# Side-chain swaps in a nanobody against a DUF4440 domain-containing protein

The site on this DUF4440 domain-containing protein poses a problem of mixed chemistry. Hydrophobic side chains on its helices and strands lie among charged groups and loops rich in serine and threonine. A binder has to cover the nonpolar surface while compensating any polar groups it cuts off from water.

Target sequence: MTAAQLQEHLHSLEERLLHPDREKDRKELTSLLASDFKEFCTSGRIFNINQLSHALQTSSARPATMSHFYVTALGEGAALATYHITTANSTSHHSSIWVQRNNRWQMLFHQGTIAA

Starting nanobody (VHH) sequence: QVQLVESGGGMVQPGGSLRLSCAASGFTIGFWYDSWVRRAPGKGPEWVSTINWDGSTISYAESVEGRFTISRDNAKNTLYLQMNSLKPEDTALYYCAKGVDSLGRLVFEYWGQGTQVTVSS

Predicted complex (target, then binder):
Amino acid sequence: MTAAQLQEHLHSLEERLLHPDREKDRKELTSLLASDFKEFCTSGRIFNINQLSHALQTSSARPATMSHFYVTALGEGAALATYHITTANSTSHHSSIWVQRNNRWQMLFHQGTIAA
Amino acid sequence: QVQLVESGGGMVQPGGSLRLSCAASGFTIGFWYDSWVRRAPGKGPEWVSTINWDGSTISYAESVEGRFTISRDNAKNTLYLQMNSLKPEDTALYYCAKGVDSLGRLVFEYWGQGTQVTVSS
């Protein structure tokens, strides 16, 4: 897989997580998460895979768009994704660490920060 | 024990105004997103408005923008929704909700029981 192919692939996975209402079966999104997943939320909360899986089932749909999506390879089977999410009149900066385990890309870590 | 209690609903004629309140208790200080969500008869939940923890970001659904105003009094720990120029389609059970941002999504963790708003002549 080329660097451009990896970037397109991870971008598509992040878009699926941003729009769970578009999924035929939202439970399939849990397969995109590592069992040891951790998220530092902008609120200061820390989510593990169980809290994020629950959030993906129950989140309300507020319009959001993703932009400036870039991937940096961190070595074999590891990548850093960085991007922006814009809602209505607010922008946040995001980073995700993806790892390939059992021939499957899965999100290990996510953190968002409110843009000034 | 956390609690959200809405009040201020009622019956009003088209063109009228109502002010909804949501009293919050038991919540830790934090970076909460406070929202109003409504549920019309026979319909699913519809997001109405959100204000972030410091009031610097406020957003509205297109259907209410220009008519509704969200605000919060931190000293009283109370969220408000001023509803002006009310229309029959605004008839709904109005809930307040506290949530967080996760993966760039607004996730509602706590809900009140709702207050009914009925707009009819």

Every structure and binding outcome here comes from computation, not measurement. Residues are numbered sequentially along each chain, not by an antibody scheme. Each design is built on and compared with the reference, the best design up to that point.

## Design 1: D101V and L106A

The variant with the CDR3 swaps D101V and L106A is predicted to be strongly affinity-lowering. In the reference, binder Asp101 grazes target Cys41, Thr42 and Ser92, while binder Leu106 rests against target Arg62. The variant cannot be placed reliably on the target, so its contacts are unknown, and neither swap can be blamed alone. The starting design remains the reference.

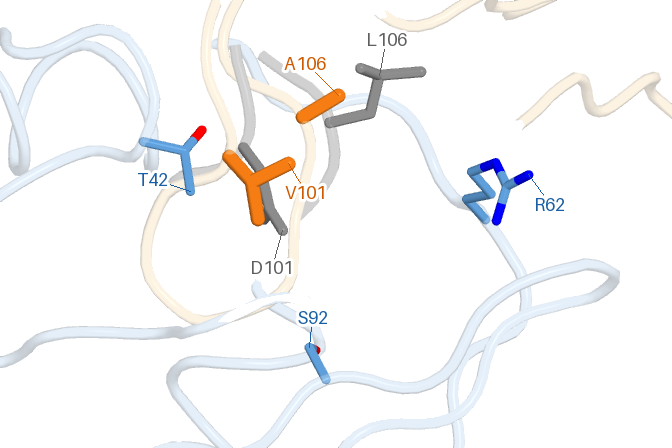
D101V and L106A, with old side chains in gray, new ones in orange, and target Thr42, Arg62 and Ser92 in blue. Each close-up shows one of several predicted models, with close polar atoms joined by dashes; only those that persist from model to model count as bonds in the text.

## Design 2: F31G

The computed result for F31G, in CDR1, is a probable gain in affinity. Binder Phe31 lies against target Ser43, which glycine hardly reaches. Elsewhere, binder Trp47 and Trp53 gain contact with target Ala61 and Thr42, respectively, and the binder's Leu106 backbone hydrogen-bonds to target Ser60. Removing the ring may let the surrounding surfaces settle together. F31G is carried forward.

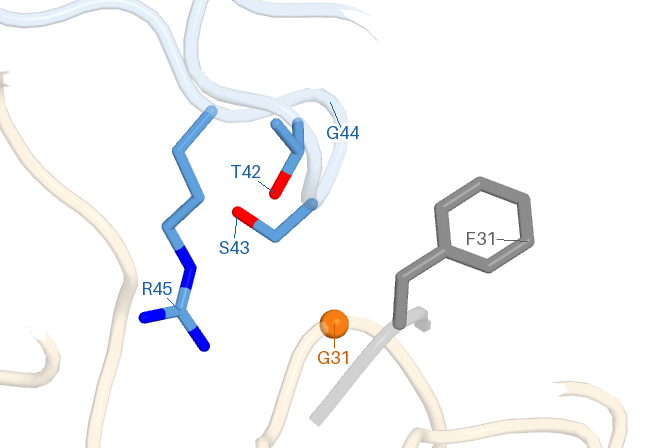
F31G beside target Thr42, Ser43, Gly44 and Arg45.

## Design 3: R105G

Predicted affinity following R105G, in CDR3, turns out much lower. Although near the like-charged target Arg26, binder Arg105 lies along target Leu18 and Pro20 and hydrogen-bonds to the backbone of target Ala55 and Thr58. Glycine only brushes target Ser59, the binder shifts, and its Trp47 and Trp53 lose contacts. The arginine appears to anchor the loop, and it is retained.

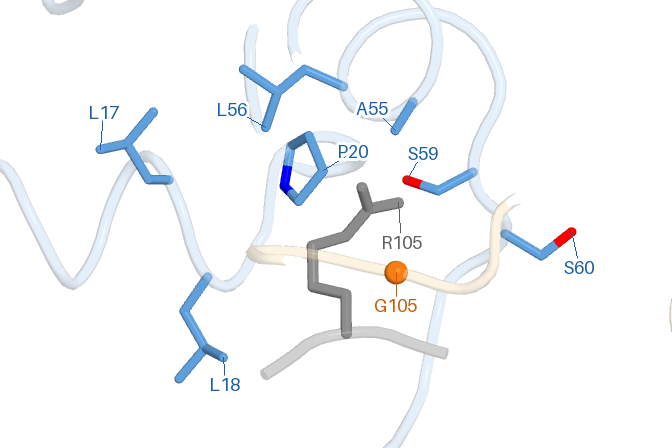
R105G with target Leu18, Pro20, Ala55 and Ser59.

## Design 4: R105H

With R105H in place, the binder is expected to hold the target more loosely. Histidine keeps contact with target Leu18 and Pro20 and hydrogen-bonds to target Ser59 and the Leu17 backbone, but loses arginine's bonds to target Ala55 and Thr58. A shorter polar side chain seems to replace only part of what arginine supplies. The reference stands.

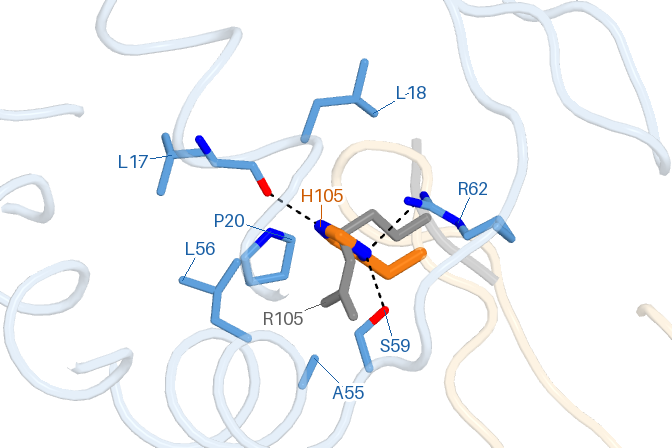
R105H among target Leu17, Leu18, Pro20 and Ser59.

## Design 5: R105G and E109V

R105G with E109V likely makes a far looser binder than the reference, according to the prediction. These CDR3 swaps remove the side chains of binder Arg105, with its packing and hydrogen bonds, and binder Glu109, which only skims target Arg45. No dependable bound arrangement emerges. R105G is already costly alone, so the part played by E109V is unclear. Neither is kept.

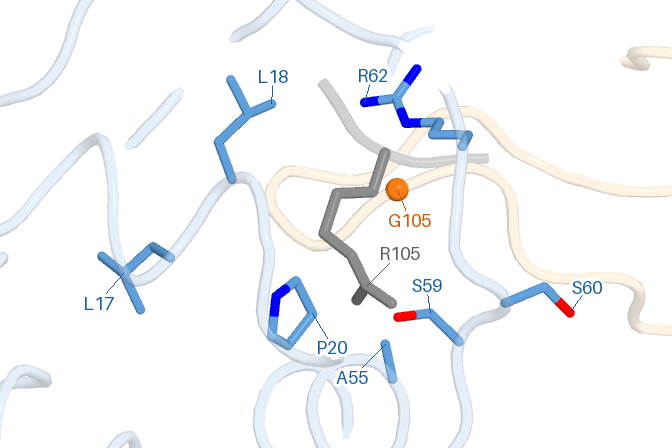
The R105G swap of this pair, with target Leu18, Pro20, Ala55 and Arg62.

## Design 6: W32Y

The CDR1 variant W32Y is predicted to be affinity-lowering. Both tryptophan and tyrosine make only marginal contact with target Arg45, so the local contacts do not explain the result. Binder Trp53 loses its contact with target Ile114, which suggests an indirect effect on CDR2. The binder keeps Trp32.

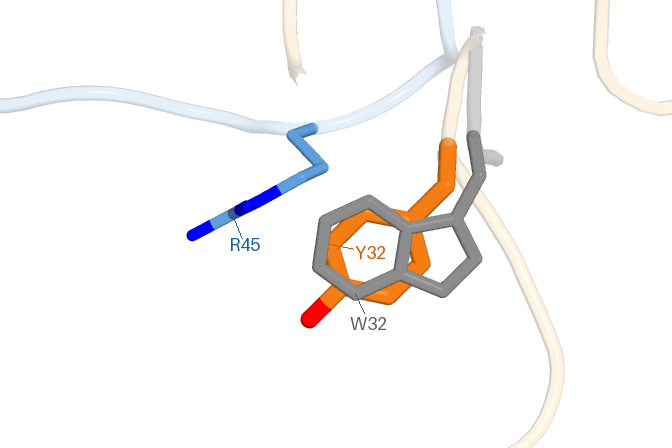
W32Y next to target Arg45.

## Design 7: R105Q

For R105Q, the prediction points to a probable loss in affinity. Glutamine touches target Leu18 and hydrogen-bonds to its backbone, but gives up arginine's contacts with target Pro20, Ala55 and Thr58. Like histidine, it offers a hydrogen-bond donor, apparently without the reach to span this part of the site. The reference is unchanged.

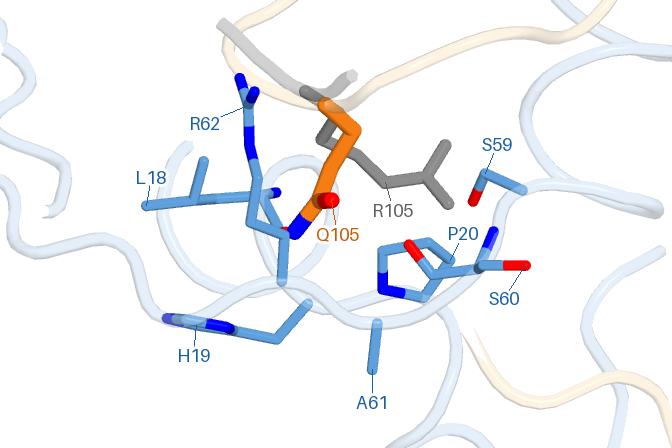
R105Q near target Leu18, His19, Pro20 and Ser59.

## Design 8: R105F

Modelled affinity after R105F comes out far lower. Phenylalanine sits against target Pro20, Leu56 and Ser59, but its ring cannot replace arginine's hydrogen bonds, and binder Trp47 and Trp53 lose contacts. The penalty exceeds that of histidine or glutamine, suggesting that this position needs polar groups as well as bulk. The swap is set aside.

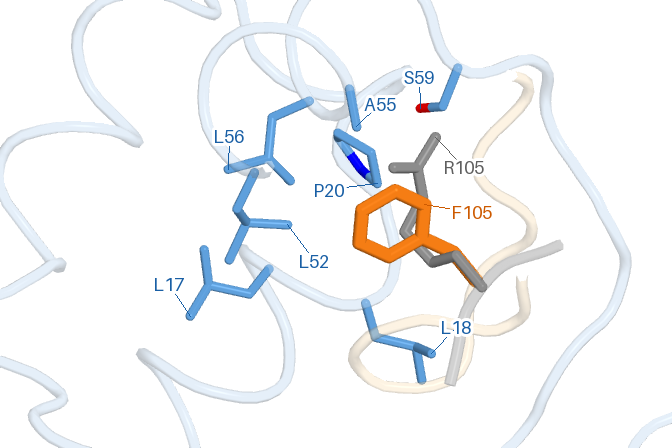
R105F with target Leu18, Pro20, Leu56 and Ser59.

## Design 9: V107I

Once V107I is introduced in CDR3, the binder is predicted to grip the target more tightly. Valine contacts target Ala55, whereas isoleucine, one carbon larger, meets target Thr58. New hydrogen bonds join binder Ser59 to target Arg62 and binder Arg105 to target Ser60, although the binder's Leu106 backbone loses its bond to that serine. The extra carbon may help seat CDR3 against this target loop. V107I joins F31G in the reference.

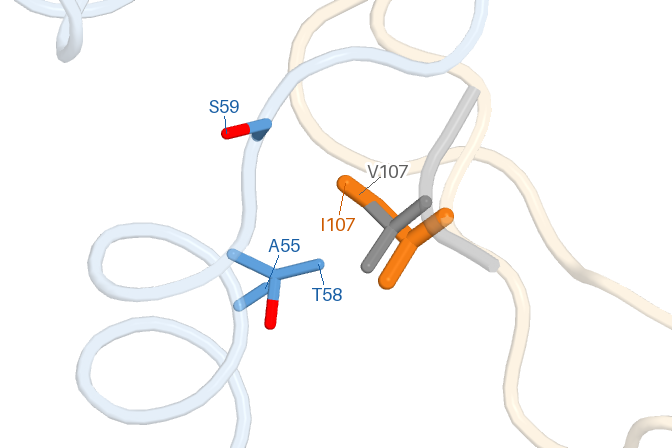
V107I beside target Ala55, Thr58 and Ser59.

## Design 10: D101Q

D101Q is expected to make the nanobody a much looser binder than the reference. Binder Asp101 now nestles against target Cys41 and Thr42, hydrogen-bonding to the Thr42 side chain and the backbone of target Thr42 and Ser43. Glutamine keeps only the bond to the threonine, while binder Tyr33 loses its own bond to that residue. The short, charged aspartate probably fits this loop better than a longer neutral amide, and it stays.

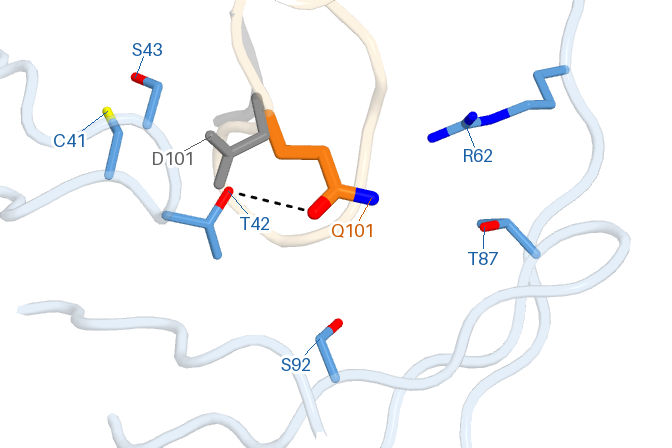
D101Q facing target Cys41, Thr42 and Ser43.

## Design 11: N52Y and L106M

The variant pairing N52Y in CDR2 with L106M in CDR3 is computed to be sharply affinity-lowering. Binder Tyr52 leans on target Ile114, which asparagine scarcely reaches. Binder Met106 still contacts target Arg62, but lacks leucine's packing and backbone-to-backbone hydrogen bond with target Ala61. That loss is a plausible cause, though the two swaps are not separated. Both are dropped.

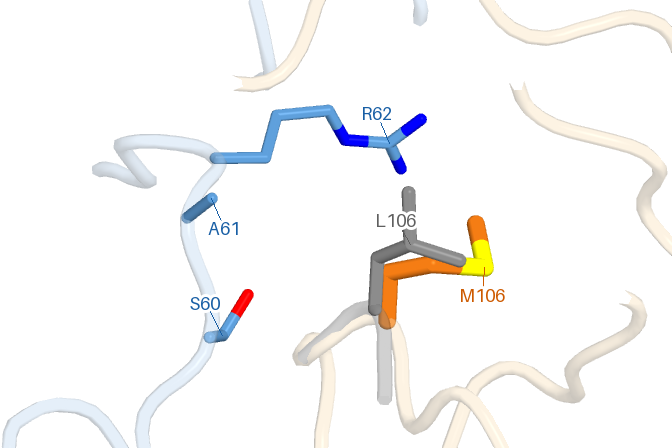
L106M alongside target Ser60, Ala61 and Arg62.

## Design 12: R105V

The computed reading of R105V is probably a large loss in affinity. In this reference, binder Arg105 engages target Ser60 as well as Leu18, Pro20, Ala55 and Thr58. Valine retains only the contact with target Leu18, and the binder's framework Trp47 loses target Arg62 and Ala88. A short, nonpolar side chain seems unable to bridge the site, and the reference stands.

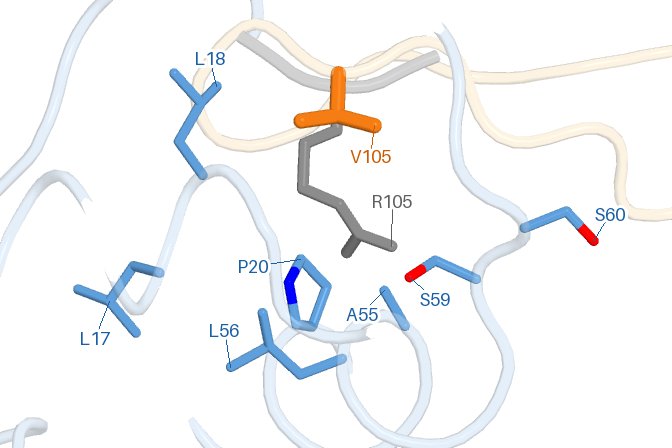
R105V with target Leu18, Pro20, Ala55 and Ser60.

## Design 13: N52I and T57S

Predicted affinity following the CDR2 swaps N52I and T57S turns out higher. Binder Asn52 and Thr57 make only glancing contacts, whereas Ile52 and Ser57 both press against target Ile114. The new serine also hydrogen-bonds to target Ser90, and binder Trp53 gains a bond to the backbone of target Ser43. Better cover of a hydrophobic residue and added polar contacts may both contribute, but the credit belongs to the pair. Both swaps enter the reference.

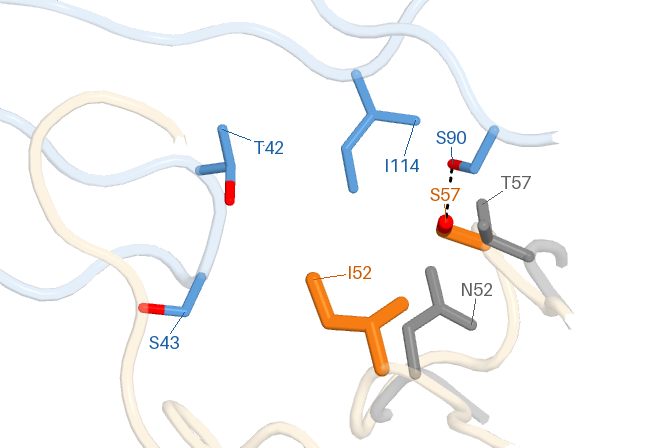
N52I and T57S with target Thr42, Ser43, Ser90 and Ile114.

## Design 14: R105V

With R105V placed in the updated reference, the binder is modelled as holding the target far more loosely. Valine contacts target Leu18, Pro20 and Ser59, and binder Glu109 gains a salt bridge to target Arg45. These apparently cannot offset the loss of arginine's hydrogen bonds to target Ala55, Thr58 and Ser60. The binder keeps Arg105.

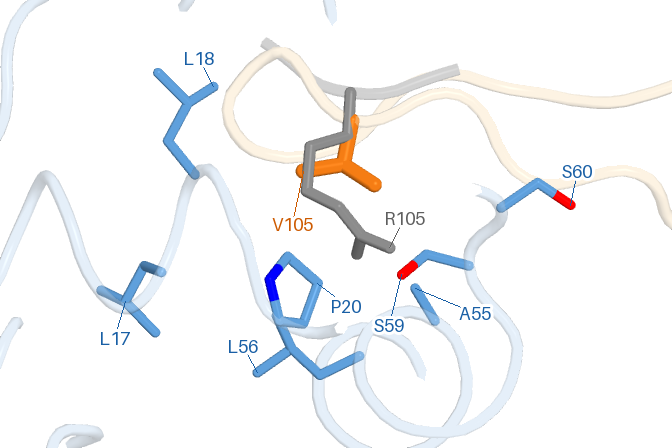
R105V among target Leu18, Pro20, Ser59 and Ser60.

## Design 15: I52F and S59D

I52F with S59D, both in CDR2, likely leaves the binder neither tighter nor looser in the prediction. Binder Phe52 keeps contact with target Ile114 and adds Ser43. Binder Asp59 replaces serine's hydrogen bond to target Arg62 with a salt bridge and bonds to target Thr87, Asn89 and Ser90. However, binder Trp53, Arg105 and Leu106 lose hydrogen bonds, so gains and losses may cancel. The reference is unchanged.

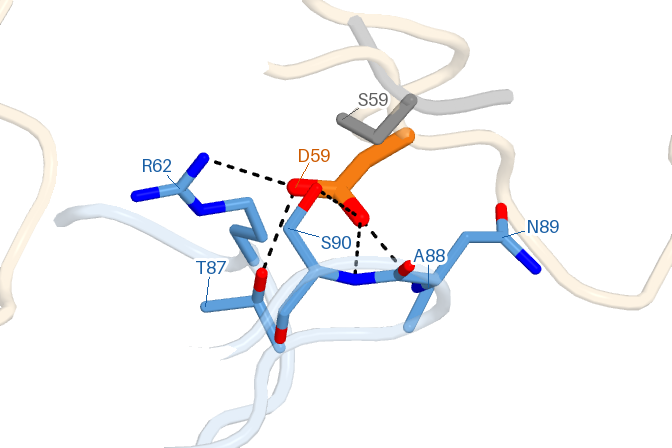
Binder swap S59D with target Arg62, Thr87, Ala88, Asn89 and Ser90.

## Design 16: L103D

The CDR3 variant L103D is predicted to lower affinity greatly. Binder Leu103 occupies a largely hydrophobic pocket formed by target Leu17, Leu52, Met107 and His110, with its backbone bonded to target Glu39. Aspartate hydrogen-bonds to target His94 but brings a negative charge close to that glutamate, and the binder shifts position. Lost nonpolar packing and charge repulsion probably both count against it. Leucine is retained.

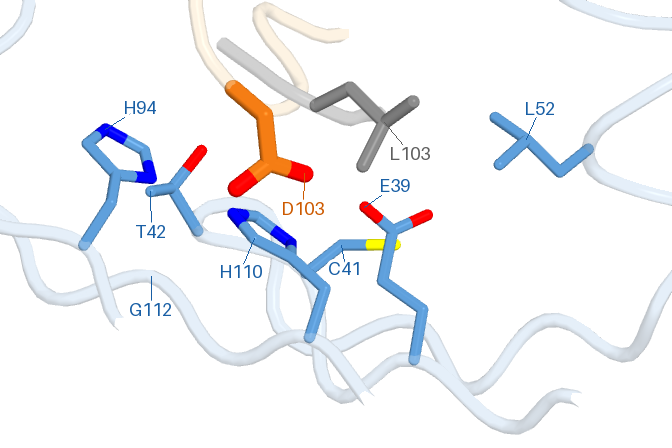
L103D among target Glu39, Thr42, Leu52, His94 and His110.

## Design 17: G31T

For G31T, the computation indicates a probable loss in affinity. The backbone of binder Gly31 now hydrogen-bonds to target Arg45. Threonine instead touches target Ser43 and bonds to its backbone, while binder Tyr33 loses contact with that serine and binder Trp53 loses its bond to it. As with phenylalanine, a side chain here may disturb the fit of its neighbours. Glycine stays.

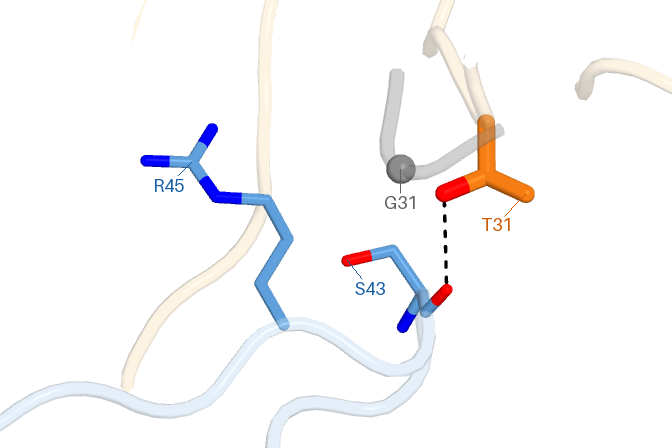
G31T beside target Ser43 and Arg45.

## Design 18: R105G

Computed affinity after R105G in the current reference comes out much lower. Arginine's packing and hydrogen bonds give way to a faint contact with target Leu18. Binder Leu106 also loses its hold on target Ala61, and binder Ile52 on target Ile114, suggesting that the disruption spreads beyond CDR3. The swap is not kept.

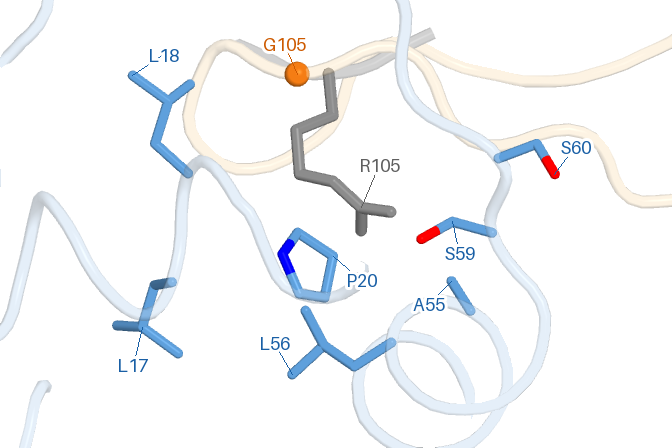
R105G near target Leu18, Pro20, Ala55 and Ser60.

## Design 19: S56T and L103I

With S56T and L103I in place, the binder is expected to hold the target about as before. At binder position 56 in CDR2, serine and threonine both just brush target Ile114. Binder Ile103 loses target Met107 but keeps Leu17, Leu52 and His110, along with the backbone bond to target Glu39. The pocket seems to tolerate a similar aliphatic side chain, although that swap is not tested alone. The reference stands.

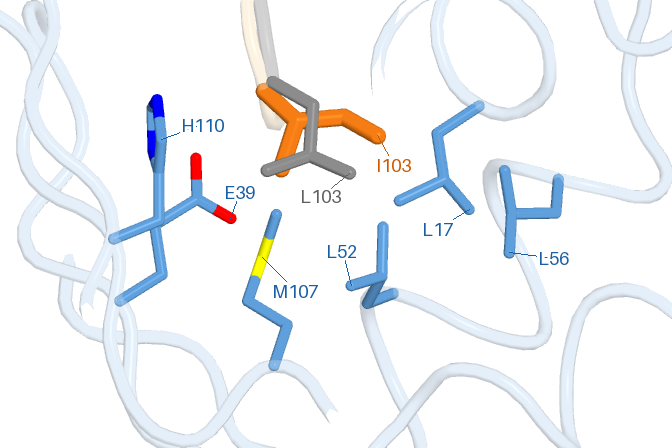
L103I with target Leu17, Glu39, Leu52, Met107 and His110.

## The design with F31G, N52I, T57S and V107I

Design 13 is the best overall, and it is predicted to bind far better than the starting nanobody.

Final sequence: QVQLVESGGGMVQPGGSLRLSCAASGFTIGGWYDSWVRRAPGKGPEWVSTIIWDGSSISYAESVEGRFTISRDNAKNTLYLQMNSLKPEDTALYYCAKGVDSLGRLIFEYWGQGTQVTVSS

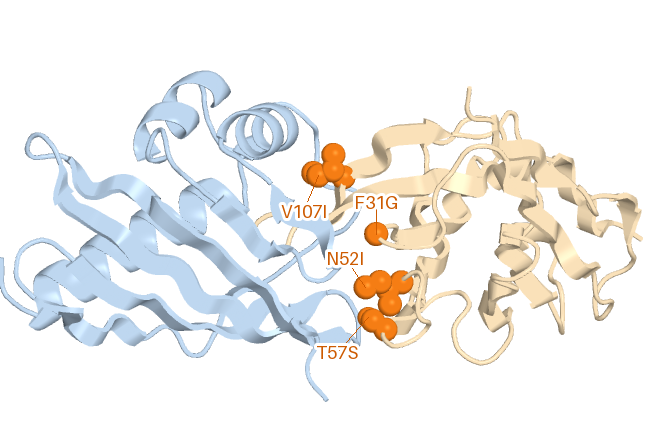
The final complex, with the target in pale blue, the binder in pale orange and the side chains that differ from the start as orange spheres.

## What the predictions favor

The modelled interface rests chiefly on the binder's CDR3. At position 105, the predictions favor arginine, which combines packing against target Leu18 and Pro20 with hydrogen bonds to target Ala55, Thr58 and Ser60. Position 101 favors a short aspartate against target Thr42 and Ser43, and position 103 an aliphatic side chain in the pocket around target Leu17 and Leu52. Isoleucine outranks valine at 107. Binder Leu106 pairs its backbone with target Ala61, though it is changed only alongside other swaps.

Around this core, the predictions favor glycine at binder position 31, tryptophan over tyrosine at 32, and the pair Ile52 and Ser57 over target Ile114. They argue against shorter or nonpolar residues at binder position 105, a longer amide at 101, a negative charge at 103 beside target Glu39, and added bulk at 31. New contacts at one position bring no assured gain when the binder gives up hydrogen bonds elsewhere.